The starting design is a nanobody of 113 residues, modeled against an HNH endonuclease, or possibly one domain of it. Every structure and binding outcome described here comes from computation, and none has been measured.

Target sequence: MGVKKPKPYNNGTMTSAGFWGMIRSALRQKSRWWKPVAEAKKLARRVYKGKNKRQKWEYQCNHCKKWFPDKNIQVDHIVEAGSLKCKEDLPDFVERLFCEVDGFQVLCKPCHKVKTDVYKKSLKK

Starting nanobody: DVQLQASGGGSVQAGGSLRLSCVASQNVDSFAAMGWYRQVPGSQRERVALITLIGTIYAGSVEGRFTISRDNAKNSIYLQMNNLKPEDSAVYYCRAYHKKSYWGQGTQVTVSS

Residues are numbered sequentially along each chain, without an antibody numbering scheme. The binder's CDR2 loop supplies much of the packing: Leu50, Thr52 and Ile57 meet target Ile78, Leu53 rests on target Tyr119, and Ile54 lies against target His63, Leu107, Val114 and Lys115. Binder Ala32 in CDR1 and Tyr97 in CDR3 touch target Val79. Target Asp102 forms a salt bridge with binder Arg95 and contacts framework residues Tyr37 and Arg47.

Each variant is compared with its parent, the best design up to that point. Mutations always refer to the binder.

## Variant 1: A32L and I57L

With A32L and I57L, the predicted grip on the target is about the same as before. The larger Leu32 keeps target Val79 and also reaches Tyr119, while Leu57 keeps target Ile78 but trades Gln105 for Asn62. The new packing brings no net benefit, and the parent stays.

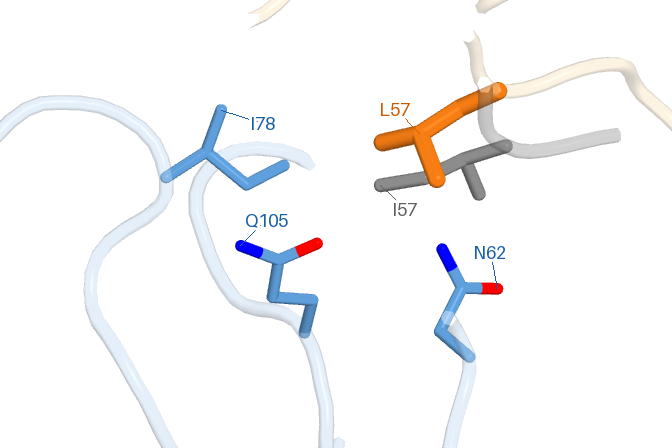
I57L near target Asn62, Ile78 and Gln105, with the old side chain in gray, the new one in orange and target residues in blue. Dashes in these pictures mark polar contacts in a single prediction; the text counts only contacts that most of the models share.

## Variant 2: I57R and R95L

The modeled complex suggests that I57R with R95L loosens binding. Position 57 gains a charge where it packed on target Ile78, and position 95 loses the charge that paired with target Asp102. No reliable pose emerges, and either mutation could be responsible. Neither is kept.

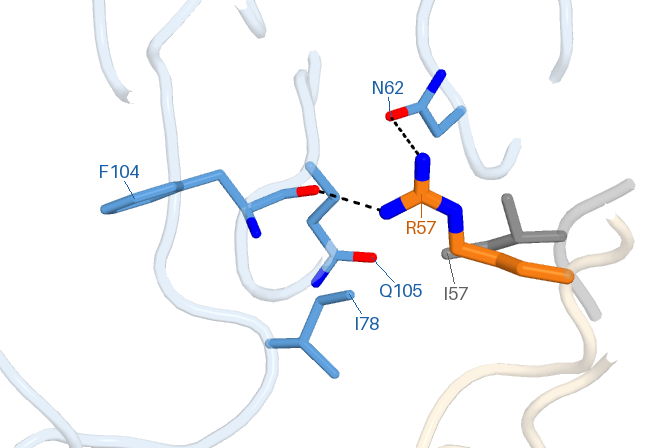
I57R with target Asn62, Ile78, Phe104 and Gln105.

## Variant 3: A33D and H98G

In the A33D and H98G variant, predicted recognition of the target improves. Ala33 only grazed target Ile78, whereas Asp33 packs on Val79. His98 had no stable partner, whereas Gly98 hydrogen-bonds through its backbone to target Arg96.

The pose also shifts. Binder Arg95 now pairs with target Glu95 and binder Ser101 bonds to target Asp92, while binder Tyr37 and Leu50 lose their packing. Removing the histidine may let CDR3 approach this helix, though the mutations' separate effects are unknown. This becomes the parent.

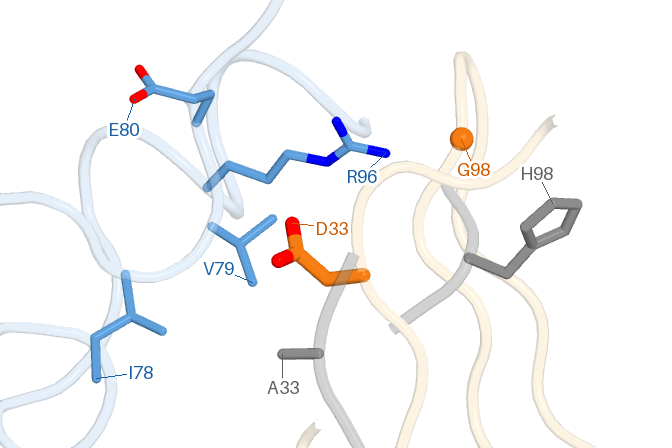
A33D and H98G with target Ile78, Val79, Glu80 and Arg96.

## Variant 4: Y97G

Once Y97G is introduced, the nanobody is predicted to be a much weaker binder. Tyr97 packed on target Val79 and Arg96, and without it the model cannot place the binder with confidence. Glycine removes a broad packing surface and probably makes CDR3 floppier too. The tyrosine stays.

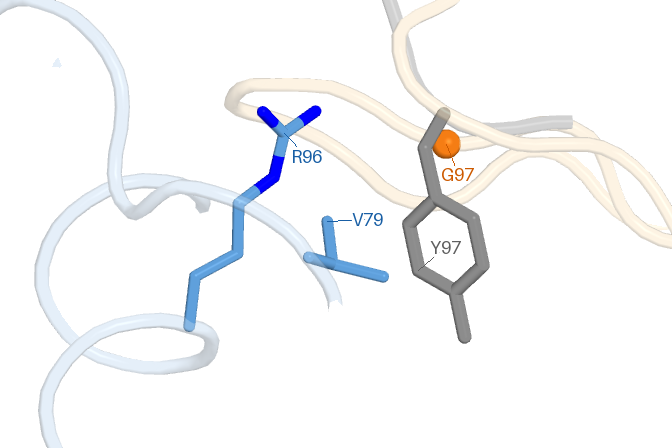
Y97G laid onto the parent's pose, with target Val79 and Arg96.

## Variant 5: K100R

The K100R variant's predicted grip is tighter than the parent's. Lys100 only brushed target Asp92 and Arg96. Arg100 forms a salt bridge with target Asp89, packs on Glu88 and hydrogen-bonds to its backbone. Both side chains are positive, so the gain likely comes from arginine's reach and its flat guanidinium group, which can donate hydrogen bonds in several directions. K100R is carried forward.

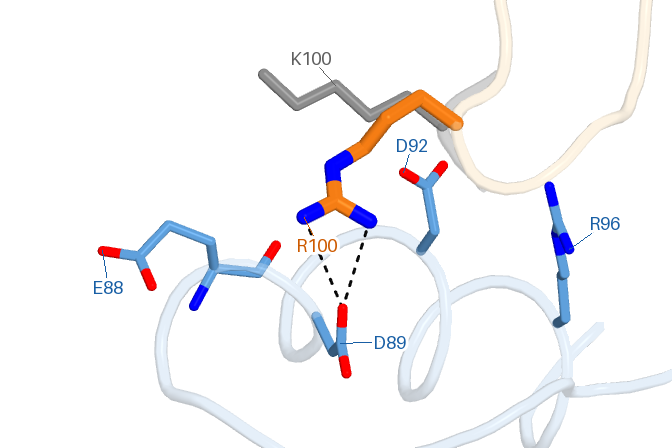
K100R with target Glu88, Asp89, Asp92 and Arg96.

## Variant 6: I54N and K99Y

Modeling suggests that I54N with K99Y greatly loosens binding, leaving no dependable pose. Ile54 packed on target His63, Val114 and Lys115, a largely nonpolar contact that asparagine may suit poorly. Lys99 made only glancing contacts, but its charge could still help near target Asp89 and Asp92. The parent is unchanged.

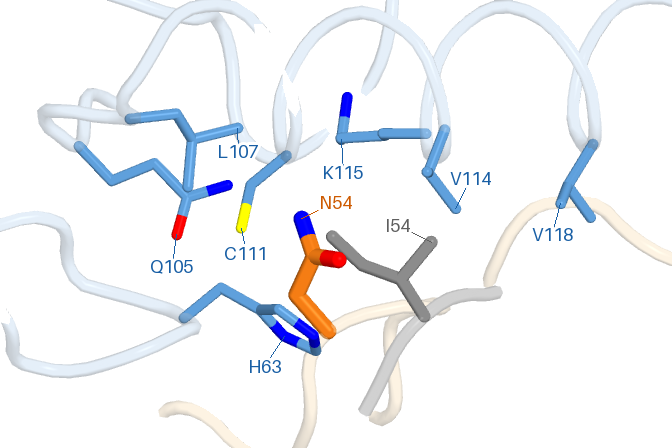
I54N among target His63, Leu107, Val114, Lys115 and neighboring residues.

## Variant 7: T52P

With T52P, predicted recognition is far poorer than in the parent. Pro52 packs on target Ile78, which Thr52 now hardly touches, but binder Arg100 loses its bond to the backbone of target Glu88. Proline restricts the backbone and may reshape CDR2 enough to tilt the binder. A new local contact can accompany an overall loss, and Thr52 is retained.

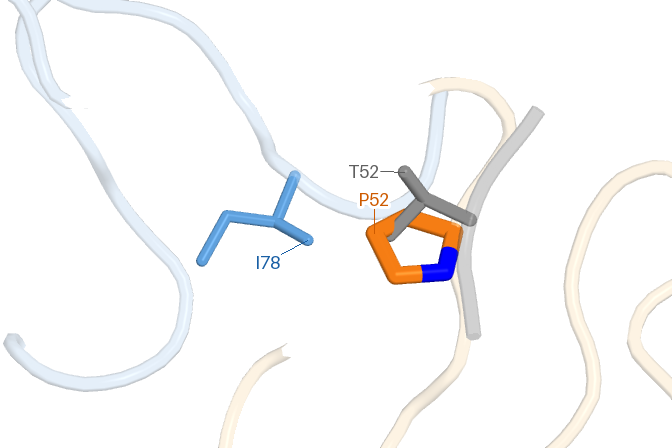
T52P beside target Ile78.

## Variant 8: G98D

Introducing G98D makes the nanobody a far weaker binder in the prediction. Gly98 bonded through its backbone to target Arg96. Aspartate might seem a natural partner for that arginine, yet no convincing pose forms. The shifted loop may lack room for a side chain, or need a conformation that glycine adopts most easily. Gly98 stays.

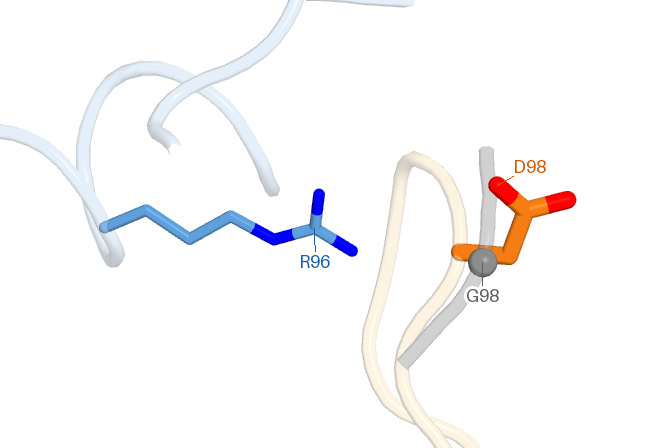
G98D laid onto the parent's pose, with target Arg96.

## Variant 9: D33G

The D33G variant's computed grip is much looser than before. Gly33 loses the packing on target Val79, and the losses spread: binder Leu53 leaves target Tyr119, binder Arg100 stops packing on target Glu88, and binder Ser101 loses its bond to target Asp92. Asp33 thus seems to help seat the whole binder, and it is kept.

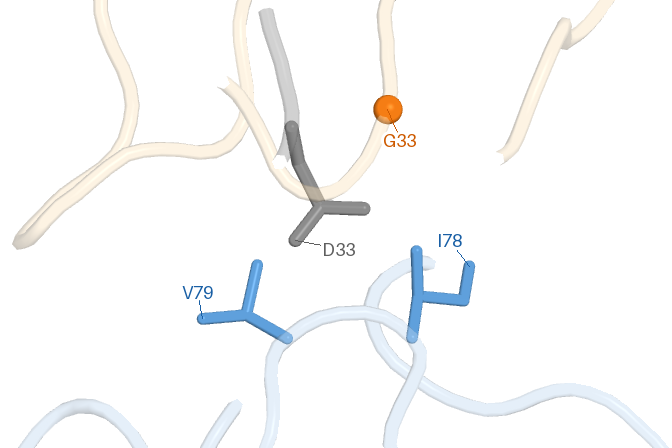
D33G with target Ile78 and Val79.

## Variant 10: I54V

The model suggests that I54V sharply loosens binding. Valine, just one carbon smaller, keeps target Lys115 and gains Val118 but loses His63 and Val114. Binder Leu50 gains packing on target Ile78 and Val79, while binder Leu53 leaves target Tyr119. Target Arg96 loses its bond to binder Ser101 and now lies near the like charge of binder Arg95. Being hydrophobic is apparently not enough at position 54, where fit also seems to matter. Ile54 stays.

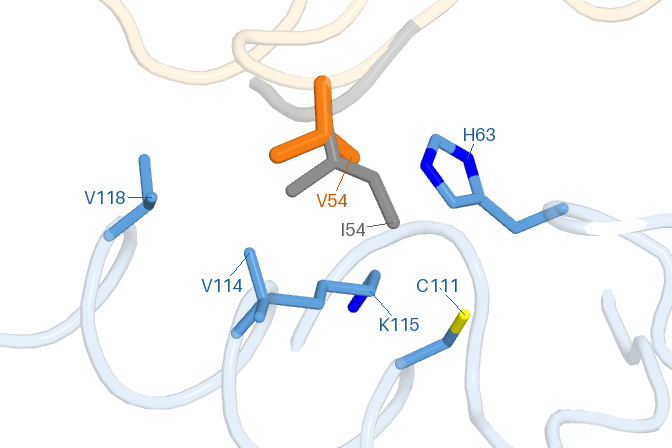
I54V with target His63, Cys111, Val114, Lys115 and Val118.

## Variant 11: R95W and K99Y

In the R95W and K99Y variant, predicted recognition is far poorer, with no well-defined pose. Tryptophan cannot replace the salt bridge from binder Arg95 to target Glu95, and both mutations swap a positive charge for a bulky ring near an acidic surface. K99Y also appeared in variant 6, but never alone, so its share is unclear. The parent stands.

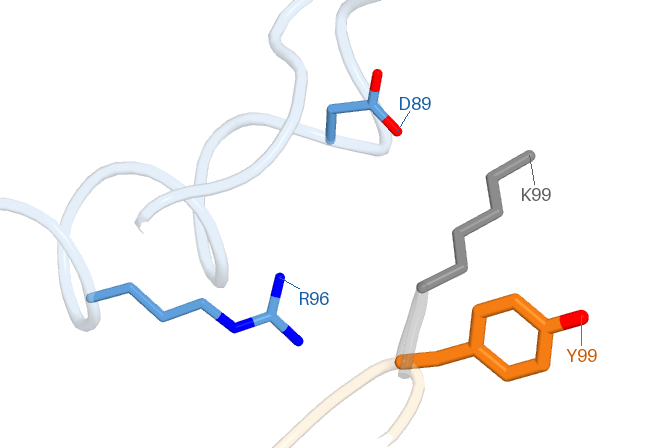
K99Y with target Asp89 and Arg96.

## Variant 12: I54V and S101F

Once I54V and S101F are introduced, the nanobody is expected to bind much more weakly, and its placement becomes uncertain. Phenylalanine lacks the hydroxyl with which Ser101 can bond to target Asp92 and Arg96. Since I54V is already very costly alone, this says little about S101F itself. Both are dropped.

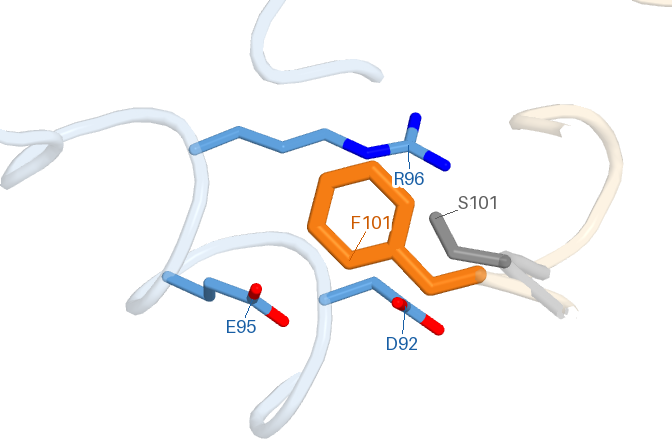
S101F laid onto the parent's pose, with target Asp92, Glu95 and Arg96.

## Variant 13: R100F and S101G

With R100F and S101G, the predicted grip is far looser. Together they remove the polar side chains that engaged target Glu88, Asp89, Asp92 and Arg96, and the model finds no trustworthy pose. A phenyl ring and a glycine probably offer this charged surface too little. Neither is carried forward.

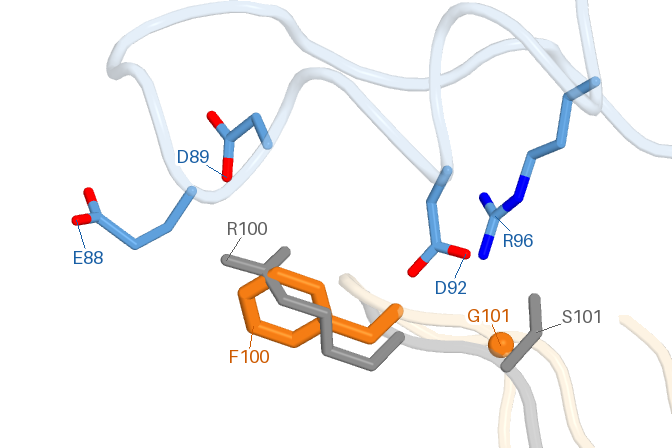
R100F and S101G with target Glu88, Asp89, Asp92 and Arg96.

## Variant 14: G98F and R100S

Modeling indicates that G98F with R100S greatly loosens binding, again without a settled pose. Phe98 adds bulk where the binder's backbone met target Arg96, and the short, neutral Ser100 cannot form the salt bridge to target Asp89. Either could explain the loss, and the parent remains.

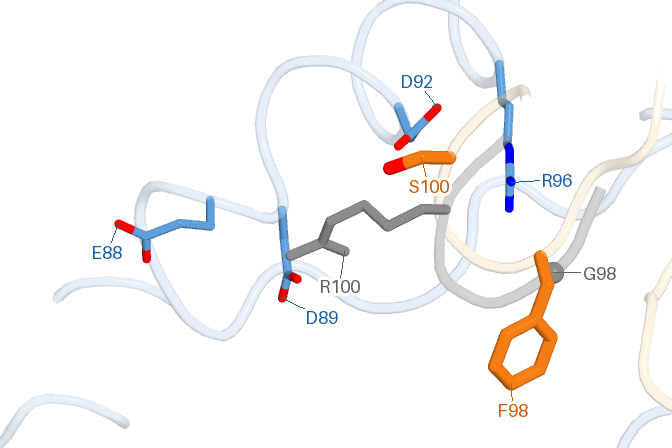
G98F and R100S laid onto the parent's pose, with target Glu88, Asp89, Asp92 and Arg96.

## Variant 15: A32S and T56I

In the A32S and T56I variant, predicted recognition improves over the parent. Neither position holds a steady contact with the target before or after, although binder Leu53 gains packing on target Lys115. The mutations may adjust how CDR1 and CDR2 sit, but the contacts do not establish why the pair helps. This becomes the parent.

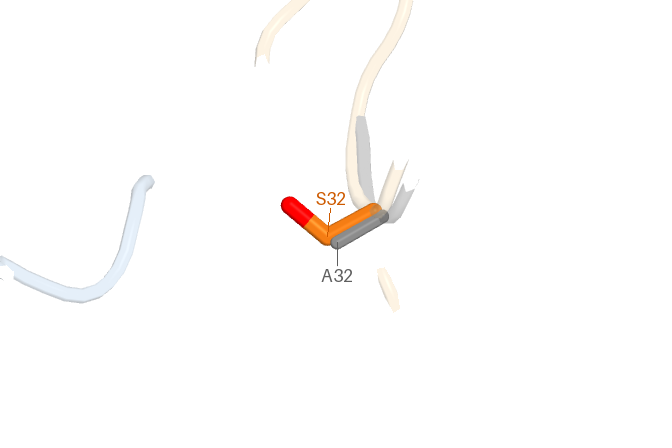
A32S, with no target residue close enough to be drawn.

## Variant 16: Y97L and G98A

With Y97L and G98A in place, the nanobody is predicted to be a far weaker binder, lacking a reliable pose. Leucine replaces the ring that packed on target Val79, and alanine adds a methyl group beside the backbone bond to target Arg96. Both positions were sensitive earlier, so either may be the cause. The pair is discarded.

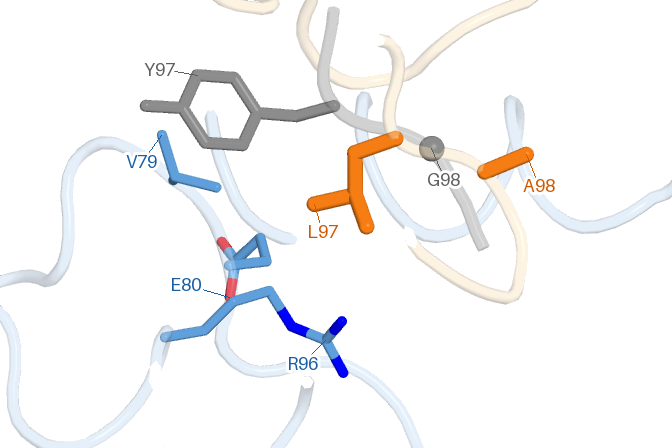
Y97L and G98A with target Val79, Glu80 and Arg96.

## Variant 17: G98R

The G98R variant's predicted grip is much looser than the parent's, and its pose is unresolved. Arginine brings bulk and a like charge to where Gly98 bonded to target Arg96. Because negatively charged aspartate also fares badly, space or backbone shape is a likelier explanation than charge alone. Gly98 is retained.

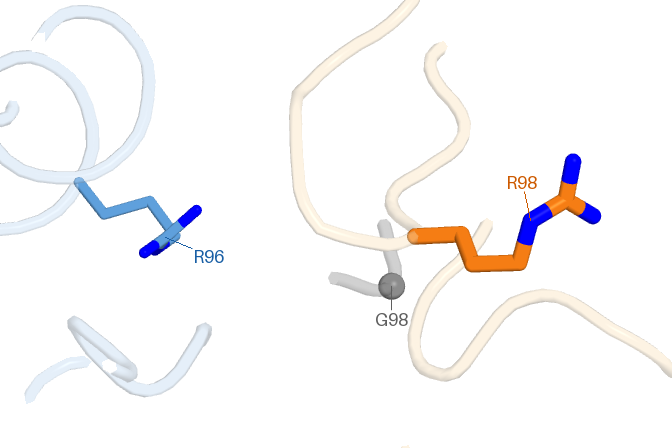
G98R beside target Arg96.

## The final design

The best design is variant 15, which carries A32S, A33D, T56I, H98G and K100R. It is predicted to bind far better than the starting nanobody, and its interface is modeled with confidence.

Final nanobody: DVQLQASGGGSVQAGGSLRLSCVASQNVDSFSDMGWYRQVPGSQRERVALITLIGIIYAGSVEGRFTISRDNAKNSIYLQMNNLKPEDSAVYYCRAYGKRSYWGQGTQVTVSS

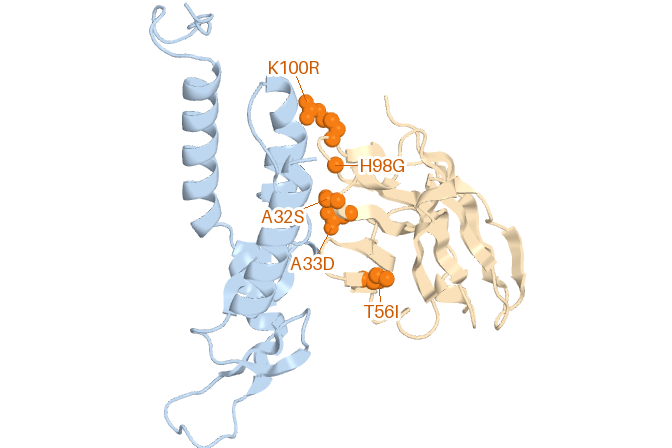
The whole final complex, with the target in pale blue, the binder in pale orange and side chains that differ from the start as orange spheres.

## What this target wants from a binder

The predictions favor closely fitted nonpolar packing from CDR2. Binder Ile54 lies against target His63, Leu107, Val114 and Lys115, with Leu53 on target Lys115, Val118 and Tyr119, and Ile57 on target Ile78. Nearby, target Val79 is best served by the binder's Asp33 and the aromatic ring of Tyr97.

Along the target's acidic helical surface, they favor positive charges and hydrogen-bond donors in CDR3: Arg95 for target Glu95, Arg100 for target Glu88 and Asp89, and a small hydroxyl side chain, Ser101, for target Asp92 and Arg96. The evidence is clearest for Arg100, since positions 95 and 101 were only changed alongside others. Glycine is favored at binder position 98, where the backbone bonds to target Arg96, and framework Arg47 adds a bond to the backbone of target Asp102.

The predictions argue against shortening Ile54, putting proline at 52, cutting Asp33 or Tyr97 back to glycine, adding a side chain at 98 in this pose, or trading CDR3's charged and polar residues for bulky hydrophobic ones.